The site in question on bacterial dihydrofolate reductase asks a binder to handle several kinds of chemistry at once. A tryptophan and its aliphatic neighbours form a nonpolar patch, a loop running into a strand offers backbone groups for hydrogen bonding, and charges of both signs line the rim. The problem is to cover the patch without leaving the polar groups around it short of partners.

The target sequence is: MKISLIAAVAQNGVIGRNNDLPWHLPDDIAFFKHKIRDQVAIMGRKSLEAQRGILPSLVNIAISRNYSYKVSNAIVVHDFKEAIEIAAKWTNEEIFVIGGAEIYNLAMPIATTLYLTEIHKEYEGDSYFPQFDRSNWKEFSRQNHPSDEQHEVAFDYVSYEHL

The starting design, a 74-residue helical minibinder, is: MSRAEERRRKFEELRREYPDPVERYQAVNQYVIDRINFEGVPDSELDRYFEDPDLPRELFQEARAAFRREEEAQ

Structure prediction before any mutation:
């Protein structure tokens, strides 16, 4: 079973600001949606709400500590262990963790794979991707995306596998 | 009855009710959402409902295959 974290991360570790992205990278959004469209995704309540009602994944699991939180388009659970247990009923191949910061922190100890879009700029933000010991991870893919007319900054799609 | 025979029987019932594999998956997924979110049913009770713990995985894989066929056809 692969437990895969997918995130776009600024040079200073920022992944968000005020429940939004501080950058505009449409090709990275398309890449993210394509990556998870036929998968099982685990996310925090705030990340579910940020999707604006369209969830690109087949199974969506939201974690909320509020036992009264209810939605009709995702399975609501109350801790990360429950999220993994429910996800495993749908697949034995790969489970995606798509944020936010608290959920990435909870997933990191069992993560097998990181799909990071490493953005070539520092941004102001209030949410950060967790620090991880890179000596425990092997980079197995890196693809550069240069800046262009629709992308003010360059970034790399980078894949890491846990050793 | 073996697990494989139980799975085949349940699939036959679902295929009659929902001929489209994506709709079939969505119906079972919505059942799970309703039980967990609105009725507070624990995970272990859902396992008894399915009678075969691999049934959600088979439905999920079938829906993914349908997505991939559409993607290839453009």
């Amino acid at each position: 079973m692969k437990i895969s974290l997918i995130a776009a991360v600024a040079q200073n570790g920022v992944i968000g600001r005020n429940n939004d992205l501080p950058w505009h990278l449409p090709d990275d959004i398309a890449f993210f949606k394509h990556k998870i469209r036929d998968q099982v995704a685990i996310m925090g309540r705030k990340s579910l709400e940020a999707q604006r009602g369209i969830l690109p994944s087949l199974v969506n699991i939201a974690i909320s500590r509020n036992y009264s939180y209810k939605v009709s388009n995702a399975i609501v659970v109350h801790d990360f262990k429950e999220a993994i247990e429910i996800a495993a009923k749908w697949t034995n191949e790969e489970i995606f963790v798509i944020g936010g910061a608290e959920i990435y922190n909870l997933a990191m100890p069992i993560a097998t794979t990181l799909y990071l879009t490493e953005i070539h700029k520092e941004y102001e933000g209030d949410s950060y991707f967790p620090q991880f010991d890179r000596s425990n991870w092997k980079e197995f893919s890196r693809q550069n995306h240069p800046s262009d007319e629709q992308h003010e900054v360059a970034f790399d799609y980078v894949s890491y596998e846990h050793l | 009855m073996s697990r494989a025979e139980e799975r085949r029987r349940k699939f036959e019932e679902l295929r009659r009710e929902y001929p489209d594999p994506v709709e079939r998956y969505q119906a079972v997924n919505q059942y799970v959402i309703d039980r967990i979110n609105f009725e507070g049913v624990p995970d272990s009770e859902l396992d008894r409902y399915f009678e075969d713990p691999d049934l959600p995985r088979e439905l999920f894989q079938e829906a993914r295959a349908a997505f991939r066929r559409e993607e290839e056809a453009q």

All the structures and binding outcomes here are computed, and none has been measured.

In the starting model, binder helix 2 lays Tyr25, Val32, Ile33 and Ile36 across the patch formed by target Leu58, Val59, Ile75 and Trp90. Helix 3 reaches target Ile86 and Lys89, while helix 4 sets Phe60 beside the tryptophan and continues toward target Arg37 and Asp38. Each variant is made from the best design so far, the incumbent, and compared with it.

For N37Y+R68N, the predicted call is reduced binding. In the incumbent, binder Asn37 hydrogen bonds to the backbone of target Val71, Ala74 and Val76, and binder Arg68 forms a salt bridge with target Asp38. Tyrosine is unlikely to reproduce the bonds of a compact amide, and asparagine has no charge to offer. The variant cannot be placed reliably on the target, however, so its contacts are unknown and either substitution could be responsible. Neither is kept.

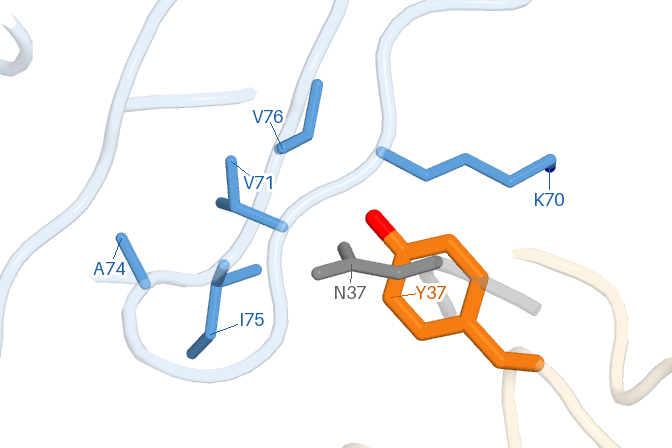
N37Y is laid onto the earlier design's pose near target Lys70, Val71, Ala74 and Val76, with the old side chain gray, the new one orange and target residues blue. In every panel, a dashed line is a polar contact in that particular model; the text goes by what most predictions agree on, which may be fewer bonds.

The F60Y variant's modelled affinity seems about the same as the incumbent's. Binder Phe60 sits among target Gln39, Val40, Leu58, Val59, Trp90 and Thr91. Tyrosine keeps all of these but Val59 and adds a hydrogen bond to the backbone of target Asp38. That bond may only repay the cost of taking a hydroxyl out of water. Phe60 stays.

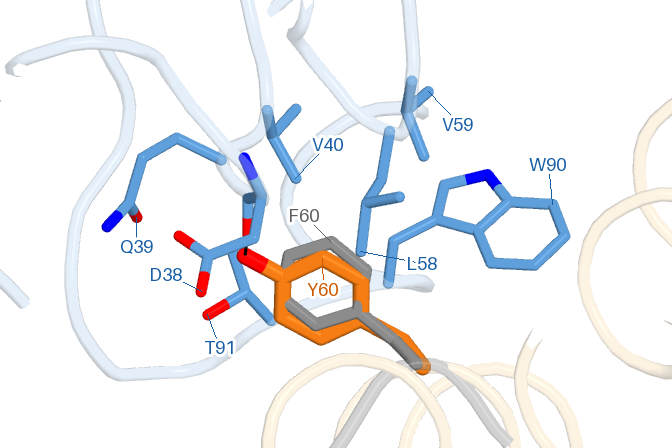
F60Y is shown among target Asp38, Gln39, Val40, Leu58 and Trp90.

The Y25F+P56L variant is expected to bind far better. Binder Phe25 gives up the tyrosine's hydrogen bond to the backbone of target Leu58 but still lies against Leu58, Val59 and Trp90. Binder Leu56 keeps the proline's contact with target Trp90 and also reaches Lys89. More complete nonpolar cover around the tryptophan is a plausible reason, though the credit cannot be divided between the two substitutions. Both go into the new incumbent.

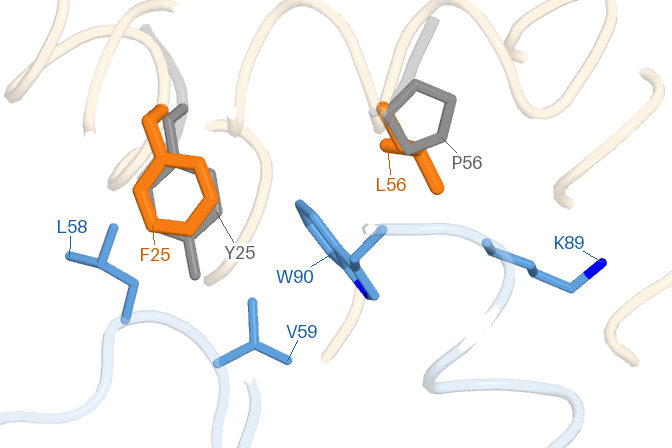
Y25F+P56L is shown with target Leu58, Val59, Lys89 and Trp90.

Assessed against that incumbent, D47Y+L56W is predicted to bind far less strongly. The salt bridge from binder Asp47 to target Lys89 gives way to a glancing tyrosine contact, and binder Trp56 meets target Trp90 but no longer Lys89. New contacts elsewhere, including binder Phe50 against target Ile86 and Trp90, do not compensate. Both substitutions loosen the hold on the same lysine, which may be why the pair fares poorly, and both are dropped.

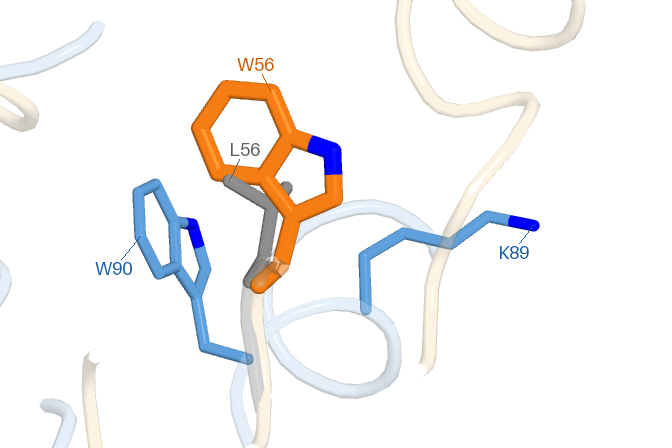
L56W is shown beside target Lys89 and Trp90.

For D43V, the prediction is greatly enhanced binding. Binder Asp43 has no persistent target contact in the incumbent, whereas valine settles against Glu85 and Ile86 on the target helix. Binder Ile36 also picks up target Ile86, and binder Leu46 picks up target Lys89. As this is a single substitution, the gain belongs to it. Presumably a small branched hydrocarbon can rest where a carboxylate would have to shed water next to a glutamate. Val43 is carried forward.

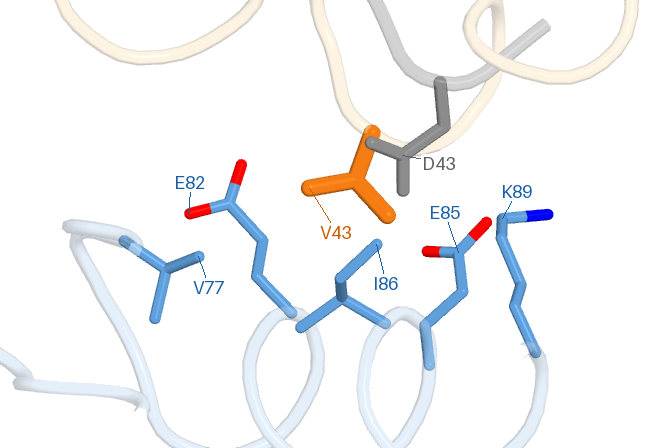
D43V is shown with target Val77, Glu82, Glu85, Ile86 and Lys89.

The computed affinity of F25Q appears level with the incumbent's. Of the ring's contacts with target Leu58, Val59 and Trp90, glutamine retains only Leu58. Meanwhile binder Asn29 trades its contact with target Trp90 for a hydrogen bond to the Leu58 backbone, and binder Ala63 comes against that same leucine. These adjustments may offset the lost packing, and a ring at position 25 looks dispensable. The incumbent keeps Phe25.

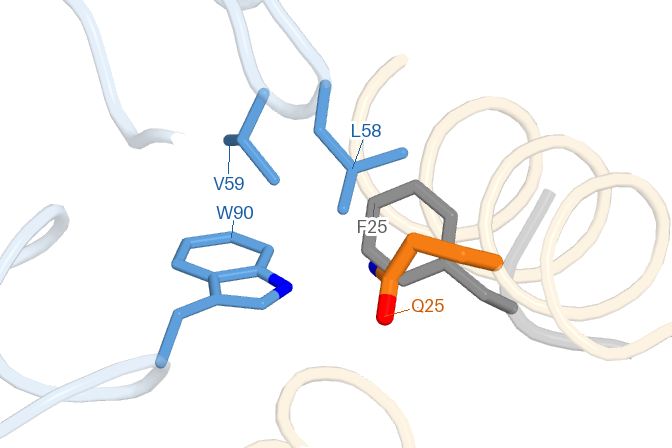
F25Q is shown next to target Leu58, Val59 and Trp90.

The F60R variant is expected to bind far worse. From the whole pocket around binder Phe60, arginine holds only target Leu58, and binder Arg64 loses its hydrogen bond to the backbone of target Asp38. The likely reading is that a charged guanidinium cannot replace a hydrocarbon in this largely nonpolar spot. The variant is set aside.

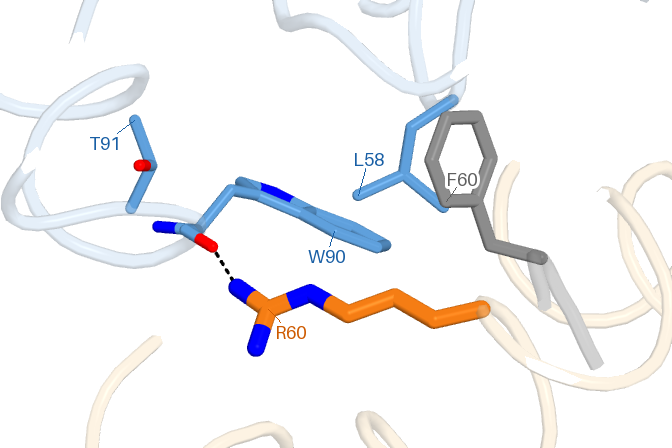
F60R is shown near target Leu58, Trp90 and Thr91, with the old binder laid onto the new pose.

When R57L is assessed, it is predicted to bind about as strongly as the incumbent. Binder Arg57 leans on target Trp90. Leucine lies instead against target Thr91 and Asn92, with a main-chain hydrogen bond to the backbone of target Lys89. This looks like an even exchange of peripheral contacts, and Arg57 remains.

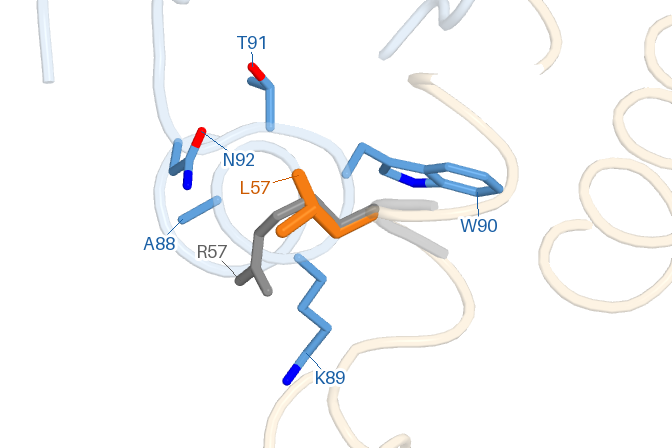
R57L is shown alongside target Lys89, Trp90, Thr91 and Asn92.

For D47P+E71P, the computed call is weaker binding. Binder Pro47 still touches target Lys89 but cannot form the aspartate's salt bridge. Binder Pro71 loses the glutamate's bridge to target Arg37, although binder Glu72 takes over that partner. Proline also removes a backbone amide hydrogen, here in two helices, so the cost could be electrostatic, conformational or both. Neither proline is retained.

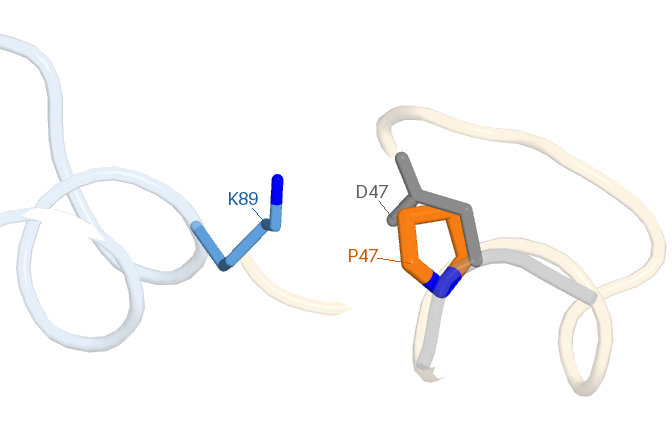
D47P is shown with target Lys89.

The R35L+F67R variant's predicted affinity comes out far higher than the incumbent's. Binder position 67 leaves target Leu58 and, as arginine, forms a salt bridge with target Asp38, while binder Arg64 gives up its own bridge to that residue. Binder Arg57 gains a main-chain hydrogen bond to target Lys89, though binder Glu71 now sits near the like charge of target Asp38. Position 35 makes no lasting target contact as either residue. The new ion pair is the most visible explanation, but an indirect effect of Leu35 cannot be excluded. Both join the incumbent.

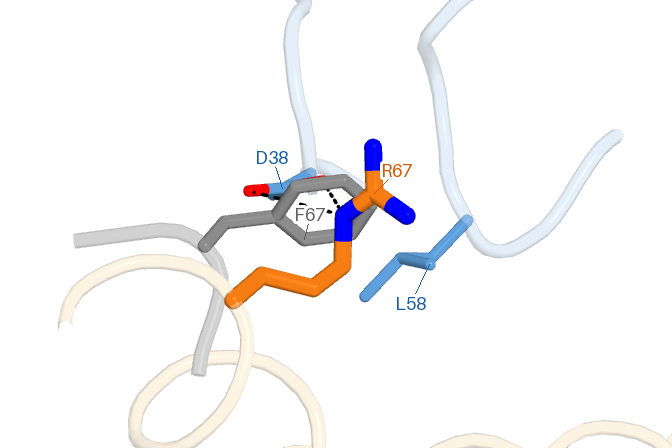
F67R is shown with target Asp38 and Leu58.

The I36W+N37M variant is modelled as binding far worse. Binder Met37 keeps the main-chain bond to target Lys70 but loses the bonds to the backbone of target Val71, Ala74 and Val76. At binder position 36, contact shifts from target Ile75 and Ile86 to Val76 and His78, and binder Phe38 comes off the target loop. Both variants that replace Asn37 fare poorly, which suggests that its amide matters, although neither changes it alone. The incumbent stands.

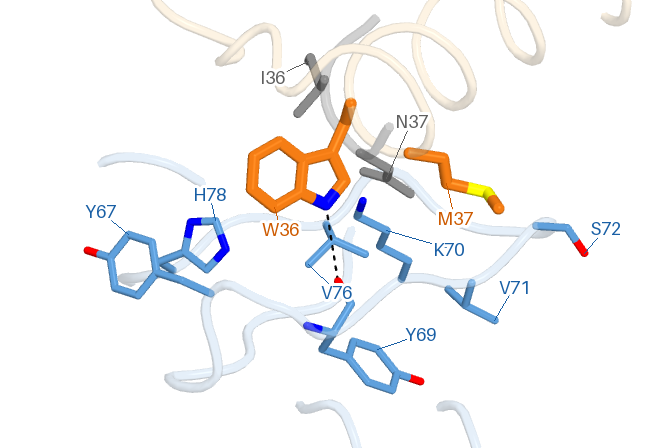
I36W+N37M is shown with target Lys70, Val71, Val76 and His78.

On assessment, R57V+F60D is predicted to bind much less strongly than the incumbent. Binder Asp60 hydrogen bonds to target Thr91 and abandons the rest of the pocket. Binder Val57 also touches only Thr91, losing target Lys89 and Trp90, and binder Arg64 lets go of target Asp38. Taken with F60R, this suggests that position 60 tolerates neither charge, though the valine may share the blame. The pair is discarded.

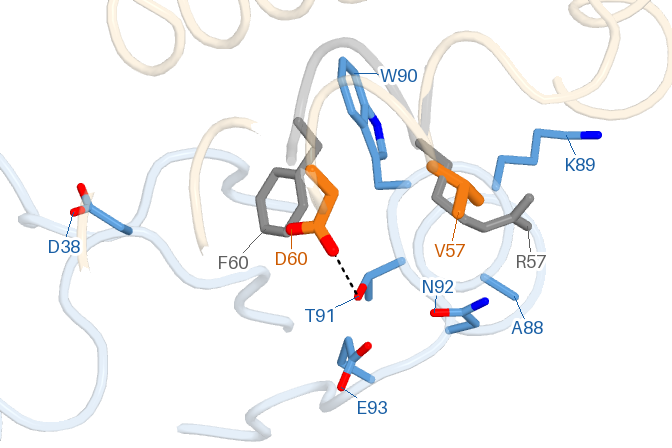
R57V+F60D is shown with target Asp38, Lys89, Trp90 and Thr91.

For L46Y+R67K, the prediction is reduced binding. Binder position 46 moves from target Lys89 to Ile86, while binder Lys67 preserves the salt bridge with target Asp38 and adds contact with Leu58. The contacts offer no clear explanation for the decline, and Leu46 and Arg67 stay.

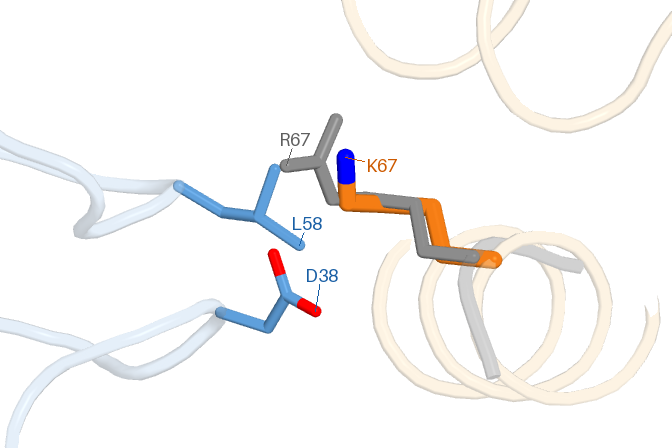
R67K is shown beside target Asp38 and Leu58.

The modelled affinity of E6R+N29L seems essentially unchanged. Binder position 6, in helix 1, has no stable target contact before or after. Binder Leu29 adds target Val59 and Ile75 to the asparagine's contact with Trp90, but binder Val32 loses target Ile75. Packing may simply be redistributed, and the substitutions are not adopted.

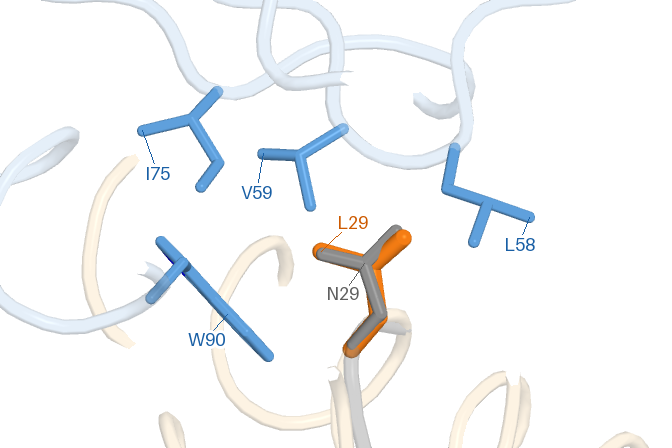
N29L is shown among target Leu58, Val59, Ile75 and Trp90.

The N29W variant is expected to bind about as well as the incumbent. The binder's new indole spans target Val59, Asn60, Ile75 and Trp90, while binder Ile33 exchanges target Ile75 for Asn73. Again a larger residue at position 29 reaches the target isoleucine as a neighbour loses it, which may be why the extra bulk brings no gain. Asn29 stays.

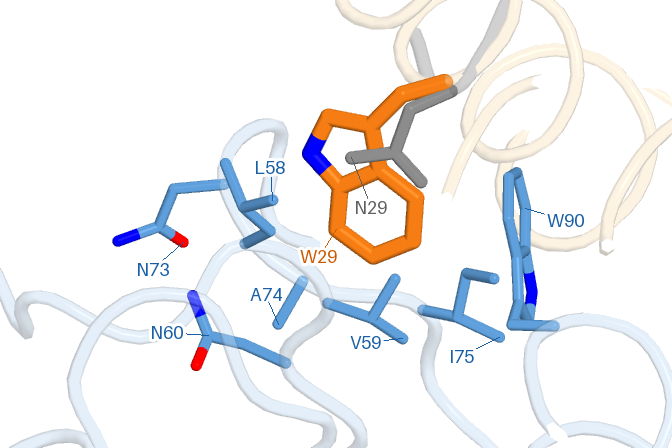
N29W is shown among target Val59, Asn60, Ile75 and Trp90.

Set against the incumbent, L56Y+R67E is computed to bind far less strongly. Binder Glu67 puts a negative charge next to target Asp38, where arginine made a salt bridge. Binder Tyr56 retains the leucine's partners, target Lys89 and Trp90, but binder Arg57 loses its main-chain bond and binder Ile36 loses target Ile86. Repulsion is a natural suspect, yet the other variant with an aromatic residue at position 56 also fares badly, so bulk may contribute. Neither substitution is kept.

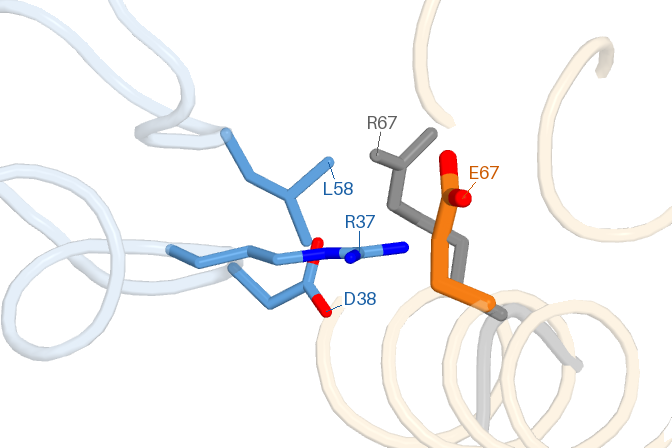
R67E is shown with target Arg37, Asp38 and Leu58.

For I36M, the predicted call is weaker binding. Methionine touches the same target residues as binder Ile36, namely Ile75 and Ile86, and binder Val43 even gains target Glu82, so the contacts alone do not account for it. Perhaps the stiffer, branched isoleucine fits more snugly and loses less freedom on binding. Ile36 remains.

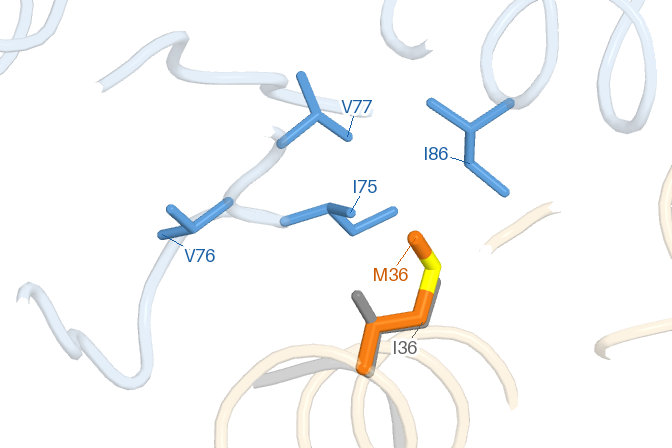
I36M is shown with target Ile75, Val76, Val77 and Ile86.

The F60L variant's predicted affinity appears about equal to the incumbent's. Binder Leu60 reaches only target Leu58 and Trp90, giving up Gln39, Val40, Val59 and Thr91. Covering those two with an uncharged, hydrophobic side chain therefore seems to be the main job here, which fits the tyrosine, arginine and aspartate variants too. Phe60 is retained.

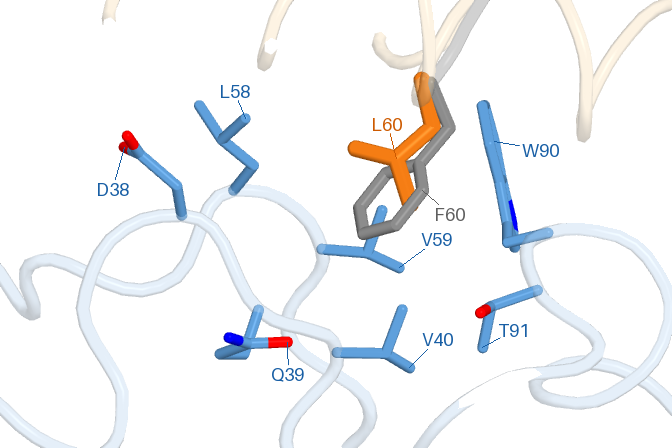
F60L is shown among target Gln39, Val40, Leu58, Val59, Trp90 and Thr91.

The best design overall is Y25F+R35L+D43V+P56L+F67R, which has a confidently modelled interface and is predicted to bind far better than the start.

Its sequence is: MSRAEERRRKFEELRREYPDPVERFQAVNQYVIDLINFEGVPVSELDRYFEDPDLLRELFQEARAARRREEEAQ

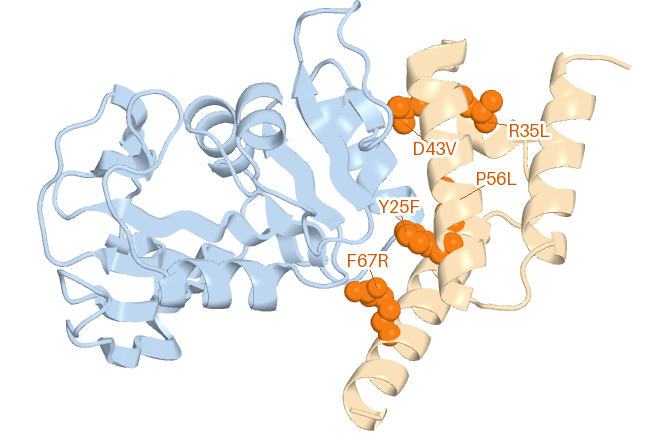
The whole final complex is shown with the target pale blue, the binder pale orange and the side chains that differ from the start as orange spheres.

What the predictions favor against this target is a nonpolar centre with well-matched polar edges. In the centre, binder position 60 needs a hydrophobic side chain against target Leu58 and Trp90, and phenylalanine, tyrosine and leucine all serve. Branched aliphatic residues suit the surface around target Ile86, with single substitutions supporting both Ile36 and Val43 in the binder. Binder Leu56 beside target Lys89 and Trp90 is favored too, though only ever tested alongside another change. Binder positions 25, 29 and 57 are more forgiving.

At the edges, where the evidence comes from paired substitutions, the models favor binder Asn37 bonding to the target backbone, Asp47 facing target Lys89, and Arg67 facing target Asp38. They argue against a charge at binder position 60, aspartate at 43 and methionine at 36. More tentatively, they also argue against large aromatics at 56, an acid at 67, prolines at 47 and 71, and giving up the amide at 37.